The target was a GIY-YIG domain-containing protein from Pseudomonadota, or possibly one domain of it: MSFFQHVVYKITFPNGKIYVGMDIGNPGHSIRYFGSWDRDLVSRDFTREQLADFTLRKQILFESNDKAEIARMESHFIRELRSNEPAIGYNQTHRGQPIPEPKDQ

The starting binder was a nanobody (VHH) of 119 residues: QVQLQESGGGLVQAGGSLRLSCAASGSVSSFLMIGWYRQAPGKLRELVAAIFRSGDTVYADSVKGRFTISRDNAKNTVYLQMNSLKAEDTAVYYCNARDYVNNNLKSYWGQGTQVTVSS

Modelled complex:
């Protein structure tokens, strides 16, 4: 079995909201990593009892060994899935903006 | 369930052009993402270009300005216009689509079409 390299992932929370993130850790890091979403933002939507029985789904959207490509693709998926809109997801509202092109393009 | 069929590959001289086609059995505008990967012998498969459902596009740095991806919703076909071809573009080109089926993320691949760029 080969581990994932760098990935763009989506987390789905029990209320149906999502979070899109990237994981540029060493191969296999993504098995245990469930993102750096805002604890306070997420927890305000759930009771303590719901948090005690808290199911997250992670889906890998894209894989690459190129960190710059992963960052660009994360922005594309945030925009495409609208995870930066508060009604849909938990990404910060400024995320998903196009990454500027390299200077010598 | 989803079938993708590539065409348009072949032998071309450096500096030349080719247009690849990917015909889909489903609506090309409904996929989360549809586009092209390529793999040269001894190398990892890499993304070349893709179109998201929204119409947003992405390109590998190595092909920006030379390749253009487009879709024709009436024909359920995605195109890759490849201009100013270089020897480094020699590879098998694969069509790839990604979409959710019953909330599960699915990935579909074509069989590939060979592009060979001679100097």
């Amino acid at each position: 079995m080969s581990f994932f390299q760098h990935v763009v992932y989506k987390i789905t929370f029990p209320n149906g909201k999502i979070y899109v993130g990237m994981d540029i850790g060493n191969p296999g890091h993504s098995i245990r990593y469930f993102g750096s979403w805002d604890r306070d933002l997420v927890s305000r939507d759930f009771t303590r009892e719901q948090l005690a029985d808290f199911t997250l789904r992670k889906q890998i959207l894209f894989e690459s060994n190129d960190k710059a490509e992963i960052a660009r693709m994360e922005s594309h998926f945030i925009r495409e899935l609208r995870s930066n809109e508060p009604a849909i997801g938990y990404n910060q509202t400024h995320r998903g903006q196009p990454i500027p092109e390299p200077k010598d393009q | 369930q989803v079938q993708l069929q590539e065409s348009g590959g072949g032998l071309v001289q450096a500096g030349g052009s080719l247009r690849l086609s990917c015909a889909a059995s489903g609506s090309v505008s409904s996929f989360l993402m549809i586009g092209w990967y390529r793999q040269a012998p001894g190398k990892l498969r890499e993304l070349v270009a893709a179109i998201f459902r929204s119409g947003d596009t992405v390109y590998a740095d190595s092909v920006k300005g030379r390749f253009t991806i487009s879709r024709d919703n009436a024909k359920n076909t995605v195109y890759l216009q490849m201009n100013s071809l270089k020897a480094e573009d020699t590879a098998v080109y694969y069509c790839n689509a990604r979409d959710y089926v019953n909330n599960n993320l699915k990935s579909y691949w074509g069989q590939g079409t060979q592009v060979t760029v001679s100097s």

The site combined a helical face of the target (Met73, His76, Phe77, Arg79, Glu80, Leu81) with neighbouring strands (Lys10, Arg57, Gln59, Ile60, Leu61, Phe62). The binder's CDR1 and CDR2 loops lay against the helical face, CDR3 met the strands, and framework Leu47 rested on target Phe62 and Met73. Numbering is sequential along each chain. Structures and effects on binding alike were computed predictions, not measurements. Each mutant was made from, and compared with, the best binder so far, called the incumbent.

The first mutant changed asparagine 103 to arginine in CDR3, where the asparagine made backbone hydrogen bonds to target Arg57 and Gln59. The substitution was predicted to be neutral and was not kept. Arginine made the same bonds, probably because they depended little on the side chain.

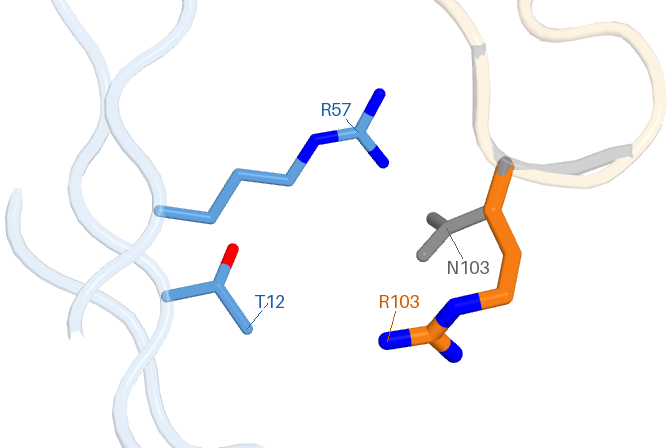
Asparagine 103 to arginine near target Thr12 and Arg57, with the old side chain gray, the new one orange and target residues blue. In every panel, a dashed line is a polar contact in that particular model; the text goes by what most predictions agree on, which may be fewer bonds.

In CDR1, leucine 32 to glycine removed a side chain that rested on target Phe77. The modelled interface deteriorated sharply, and the binder could not be placed reliably. Lost hydrophobic contact or a more flexible loop may have been responsible.

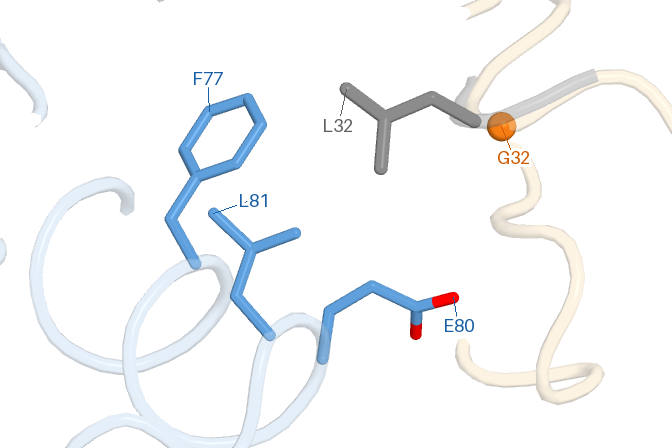
Leucine 32 to glycine, overlaid on the incumbent's pose, with target Phe77, Glu80 and Leu81.

Aspartate 56 to glutamate in CDR2 was paired with arginine 98 to leucine in CDR3. The aspartate had a hydrogen bond to target His76 and a salt bridge to Arg79, while the arginine bonded to the backbone of target Ile60 and Leu61. The pair was predicted to be beneficial, and this mutant became the incumbent. Glu56 kept both interactions and also lay against His76, although it approached the like charge of target Glu80. Leu98 nestled against target Leu61 and Phe77. Binder Leu32, Met33 and Leu105 gained contacts, while binder Arg53 lost its backbone bond to Glu80. Better hydrophobic burial and a longer acidic reach were both plausible causes, but neither substitution was tested alone.

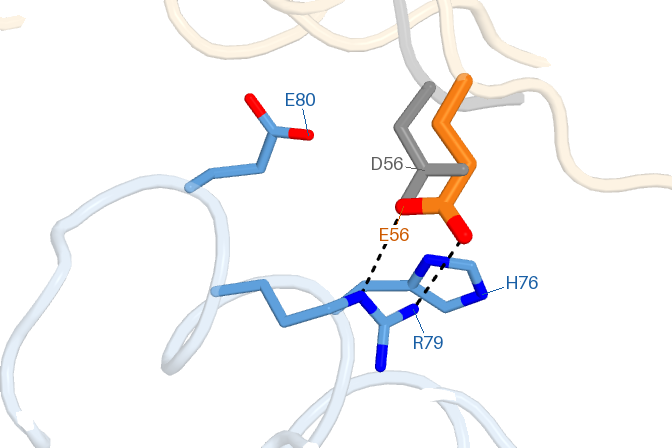
Aspartate 56 to glutamate, with target His76, Arg79 and Glu80.

The next mutant combined phenylalanine 52 to tyrosine in CDR2 with leucine 105 to phenylalanine in CDR3. Phe52 had covered target Met73, His76, Phe77 and Glu80, and Leu105 had touched target Gln59 and Leu61. A much weaker binder was expected, and no dependable pose emerged. Either larger side chain might have crowded the interface.

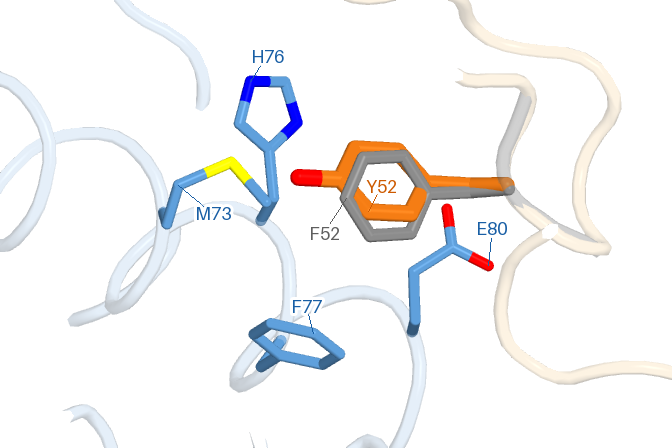
Phenylalanine 52 to tyrosine, overlaid on the incumbent's pose, with target Met73, His76, Phe77 and Glu80.

Phenylalanine 52 to asparagine, with asparagine 103 to arginine, altered both the ring on the helical face and the residue bonded to target Arg57 and Gln59. The combination was predicted to be strongly deleterious, leaving the binder's position uncertain. Because Arg103 had been neutral in the starting design, loss of the ring was the likelier cause.

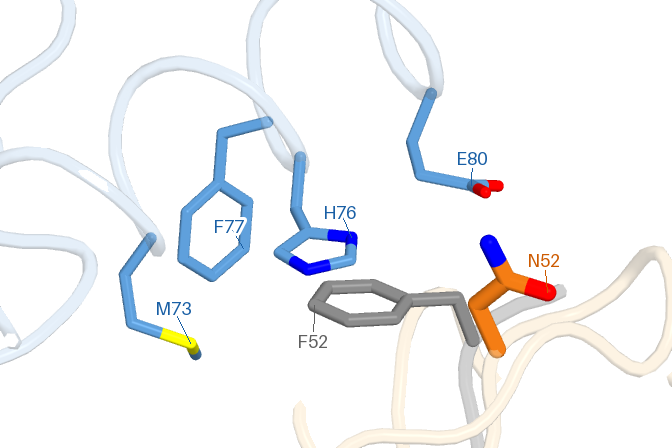
Phenylalanine 52 to asparagine, overlaid on the incumbent's pose, with target Met73, His76, Phe77 and Glu80.

Glutamate 56 to glutamine removed the charge from the residue that engaged target His76 and Arg79. The modelled interface deteriorated severely, with no trustworthy placement of the binder. Glutamine is nearly the same size and can still form hydrogen bonds, which suggested that the salt bridge to Arg79 mattered.

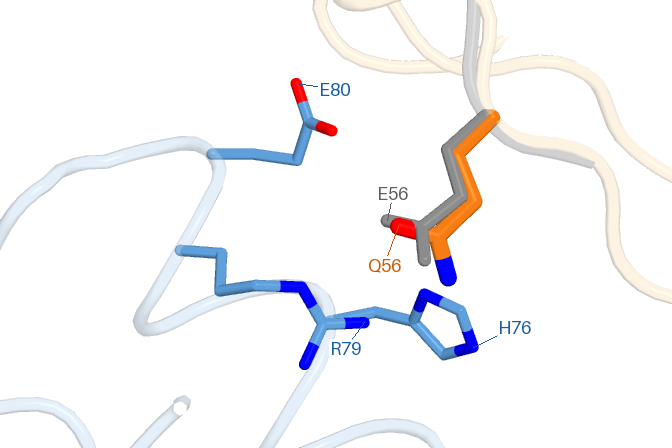
Glutamate 56 to glutamine, overlaid on the incumbent's pose, with target His76, Arg79 and Glu80.

Threonine 57 to aspartate changed a CDR2 residue that only grazed target His76. Predicted binding was essentially unchanged, and the incumbent stayed. The aspartate was equally peripheral, which probably explained its lack of effect.

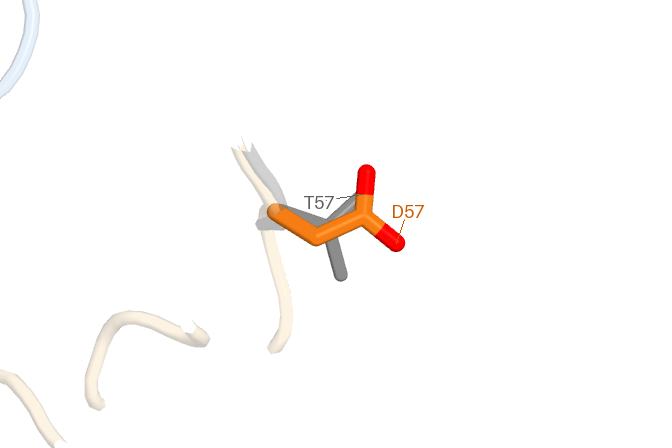
Threonine 57 to aspartate, with no target residue near enough to draw.

Also in CDR2, arginine 53 to glutamate came with serine 54 to glycine. The arginine had scarcely reached target Glu80, whereas the serine bonded to it through both backbone and side chain. This mutant was expected to be a far weaker binder. Gly54 kept only the backbone bond, and Glu53 put a negative charge near Glu80. Repulsion, the missing hydroxyl or both could have accounted for the loss.

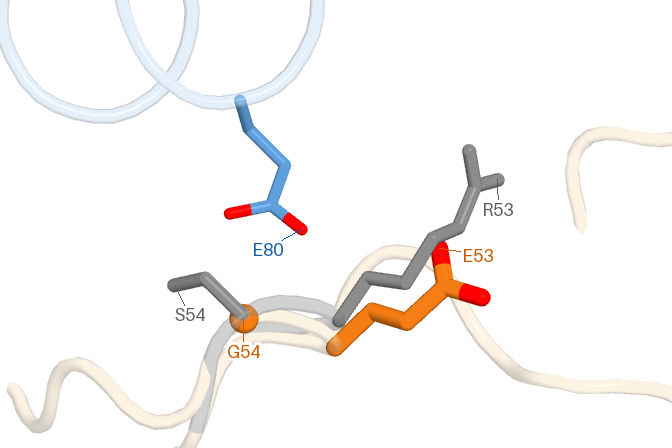
Arginine 53 to glutamate and serine 54 to glycine, with target Glu80.

Arginine 53 to isoleucine varied the same marginal neighbour of target Glu80 alone. The prediction was neutral, so arginine was retained. Isoleucine also made little contact, suggesting that the previous mutant had not suffered simply from losing a positive charge.

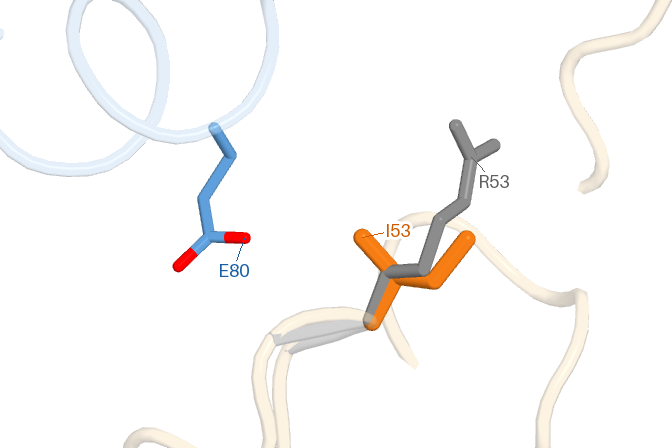
Arginine 53 to isoleucine, with target Glu80.

Phenylalanine 52 to threonine and valine 58 to threonine replaced two hydrophobic CDR2 residues, the ring on the helical face and a valine against target Met73. The modelled interface deteriorated greatly. Thr52 contacted only target Glu80, forming a hydrogen bond, Thr58 met target His76, and binder Leu47 lost Met73. The new polar bond apparently could not replace the lost nonpolar packing.

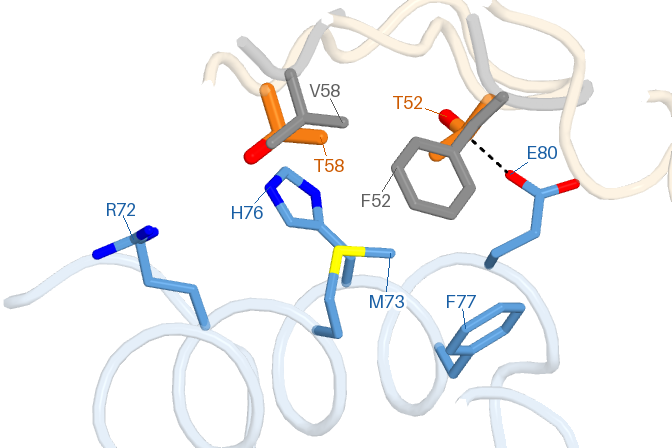
Phenylalanine 52 and valine 58 to threonine, with target Arg72, Met73, His76, Phe77 and Glu80.

On its own, phenylalanine 52 to glutamine exchanged the ring over target Met73, His76, Phe77 and Glu80 for a flexible amide. It was predicted to be deleterious. The binder adopted a different pose, with Gln52 against target Phe62 and bonded to the backbone of Glu63. The ring therefore seemed to help hold CDR2 on the helical face.

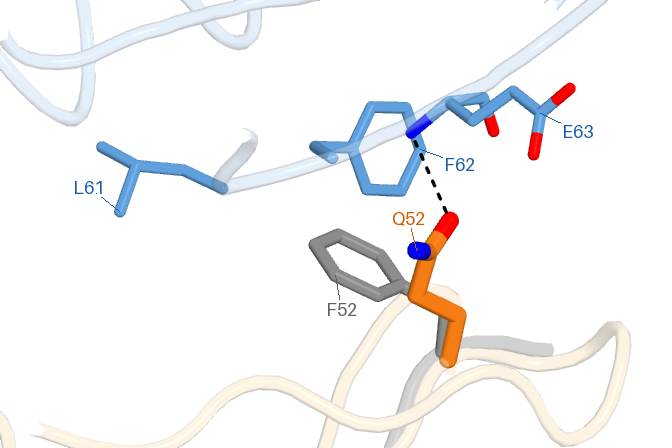
Phenylalanine 52 to glutamine, with the incumbent overlaid on the mutant's pose beside target Leu61, Phe62 and Glu63.

Phenylalanine 52 to isoleucine, at the same helical contact, was joined by asparagine 104 to serine in CDR3, where the asparagine had brushed target Arg57 and Gln59. Much weaker binding was expected, and the pose was unreliable. Since Asn104 was peripheral, a branched aliphatic chain may have been a poor substitute for the flat ring, though the effects were not separated.

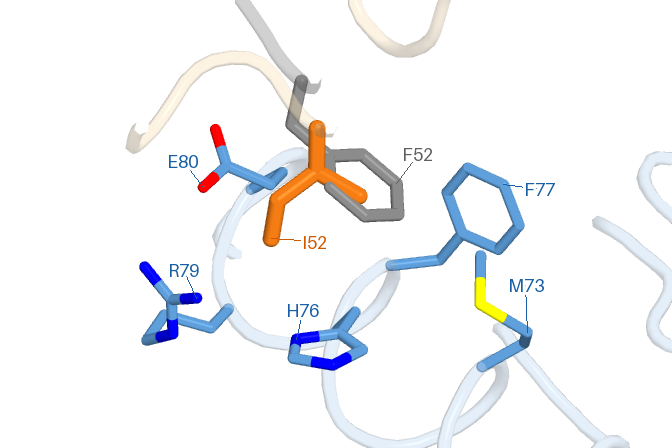
Phenylalanine 52 to isoleucine, with target Met73, His76, Phe77, Arg79 and Glu80.

Serine 54 to tyrosine enlarged the small residue that hydrogen-bonded to target Glu80. The modelled interface deteriorated. Tyrosine made neither the backbone nor the side-chain bond and hardly met Glu80, probably because its ring carried the hydroxyl too far out.

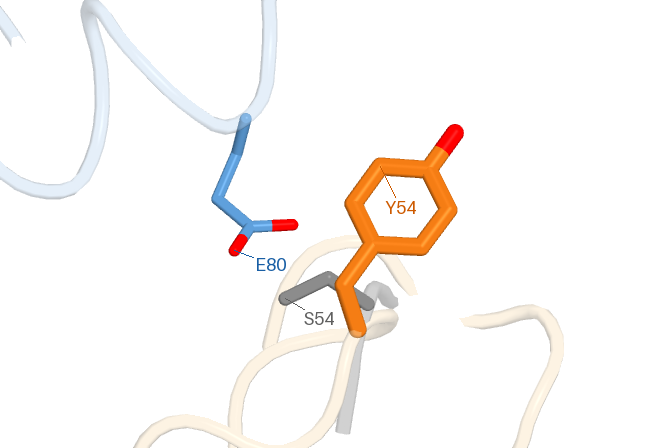
Serine 54 to tyrosine, with target Glu80.

Leucine 32 to glycine was then combined with tyrosine 100 to tryptophan in CDR3. Leu32 had touched target Phe77 and Leu81, while Tyr100 lay against target Lys10 and Leu81 and hydrogen-bonded to the lysine. Together they were predicted to be highly deleterious. The pose shifted, Gly32 had no consistent contact, and Trp100 settled on Phe77 and Leu81 without engaging Lys10. Tryptophan apparently could not make up for the missing leucine, even though it reached the same patch.

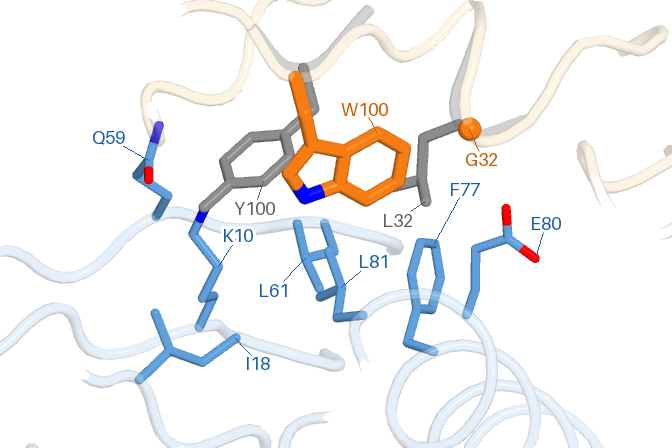
Tyrosine 100 to tryptophan and leucine 32 to glycine, with target residues including Lys10, Phe77 and Leu81.

Leucine 32 to phenylalanine put a larger hydrophobic residue at the contact with target Phe77 and Leu81. The mutant was expected to be a weaker binder. The ring kept both partners and added target Glu80, but binder Met33 and Phe52 lost target Met73, and binder Ser54 lost its backbone bond. Alongside the glycine result, this suggested a space best suited to leucine's size.

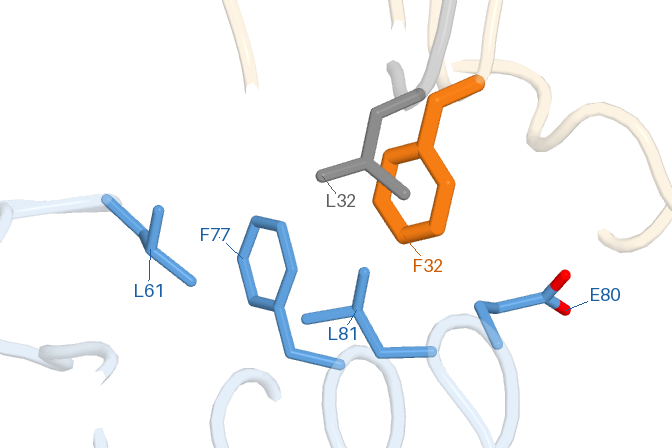
Leucine 32 to phenylalanine, with target Leu61, Phe77, Glu80 and Leu81.

Asparagine 104 to glutamine and leucine 105 to phenylalanine changed adjacent residues, one skimming target Arg57 and Gln59, the other resting on Gln59 and Leu61. The pair was predicted to be deleterious. Gln104 leaned on Arg57 and Phe105 additionally reached target Lys10 and Leu81, but binder Asn103 lost its backbone bond to Gln59, and binder Asp61 approached target Asp66. The extra bulk may have disturbed the fit of CDR3 along the strand.

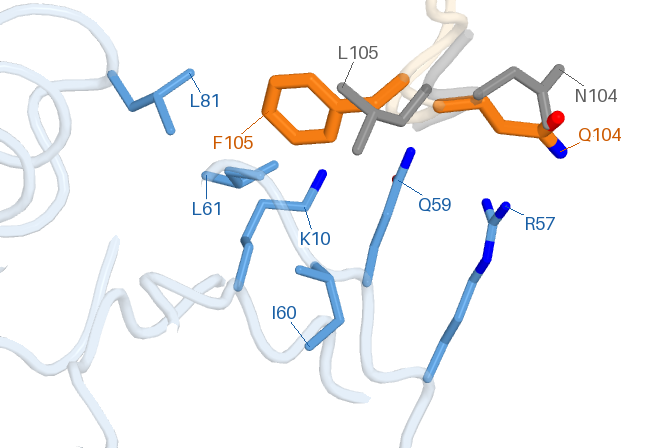
Asparagine 104 to glutamine and leucine 105 to phenylalanine, with target residues including Lys10, Arg57, Gln59 and Leu61.

Tyrosine 100 to aspartate replaced the ring that touched target Lys10 and Leu81 and hydrogen-bonded to the lysine. The modelled interface improved, and this mutant became the incumbent. Asp100 formed a salt bridge with Lys10, binder Asn103 gained hydrogen bonds to target Lys10 and Thr12, and binder Met33 reached target Phe77. A short acid probably complemented the lysine better and let the loop settle closer.

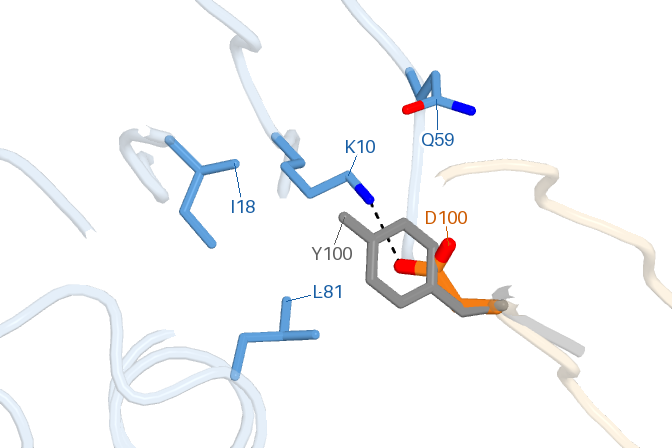
Tyrosine 100 to aspartate, with target Lys10, Ile18, Gln59 and Leu81.

Phenylalanine 52 to tyrosine, on the helical face, was paired with leucine 105 to isoleucine, at the contact with target Gln59 and Leu61. The result was expected to be a much weaker binder. Tyr52 lacked the contact with target Met73. Ile105 touched target Lys10, Leu61 and Leu81 and made a backbone bond to Gln59, but binder Asp100 lost its salt bridge and Asn103 its bond to target Thr12. Both mutants containing Tyr52 fared poorly, yet both also changed position 105, so the cause remained unresolved.

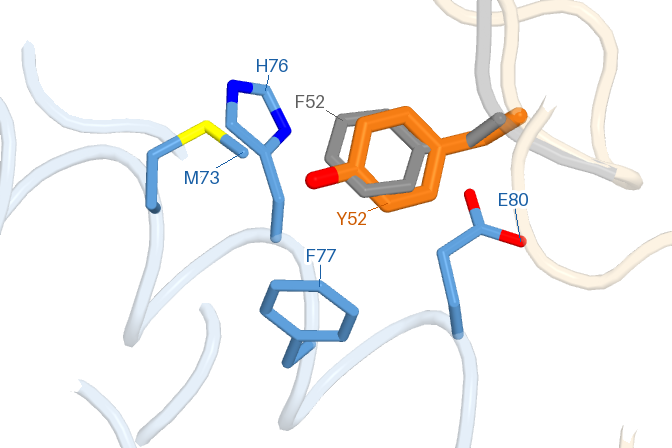
Phenylalanine 52 to tyrosine, with target Met73, His76, Phe77 and Glu80.

The best design carried aspartate 56 to glutamate, arginine 98 to leucine and tyrosine 100 to aspartate. Its interface was confidently modelled, and it was predicted to be a far stronger binder than the start. Its sequence was: QVQLQESGGGLVQAGGSLRLSCAASGSVSSFLMIGWYRQAPGKLRELVAAIFRSGETVYADSVKGRFTISRDNAKNTVYLQMNSLKAEDTAVYYCNALDDVNNNLKSYWGQGTQVTVSS

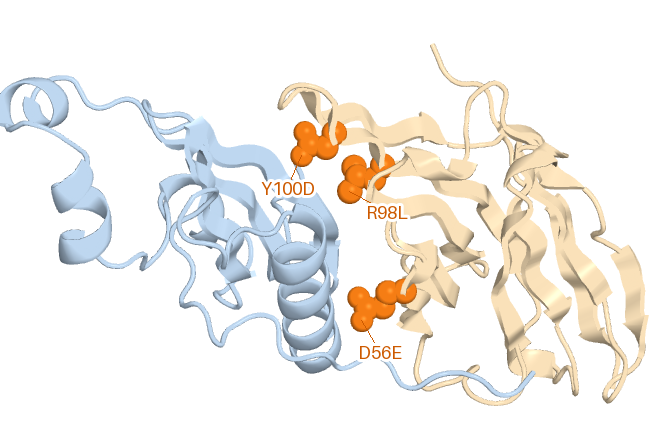
The final complex, with the target pale blue, the binder pale orange and side chains differing from the start as orange spheres.

Overall, the predictions favored a closely fitted hydrophobic centre with acidic residues at its edges. In the centre, binder Phe52 covered the target's helical face around Met73 and Phe77, while leucines at binder positions 32, 98 and 105 covered target Leu61, Phe77 and Leu81 between them. Binder Met33, Tyr37, Leu47 and Val58 extended this packing around target Phe62 and Met73. At the edges, binder Glu56 paired with target Arg79 and binder Asp100 with target Lys10. A small hydroxyl residue at binder position 54 suited target Glu80, and binder position 103 held the strands through backbone bonds.

The changes to avoid were replacing Phe52, shrinking or enlarging Leu32, neutralizing Glu56, and adding bulk at Ser54. An acid at position 53 and replacements of Leu105 were also disfavored, though only tested in combinations. Binder positions 53, 57 and 103 each tolerated a substitution without gain. Added contacts did not help the modelled interface when they came at the expense of existing packing and hydrogen bonds.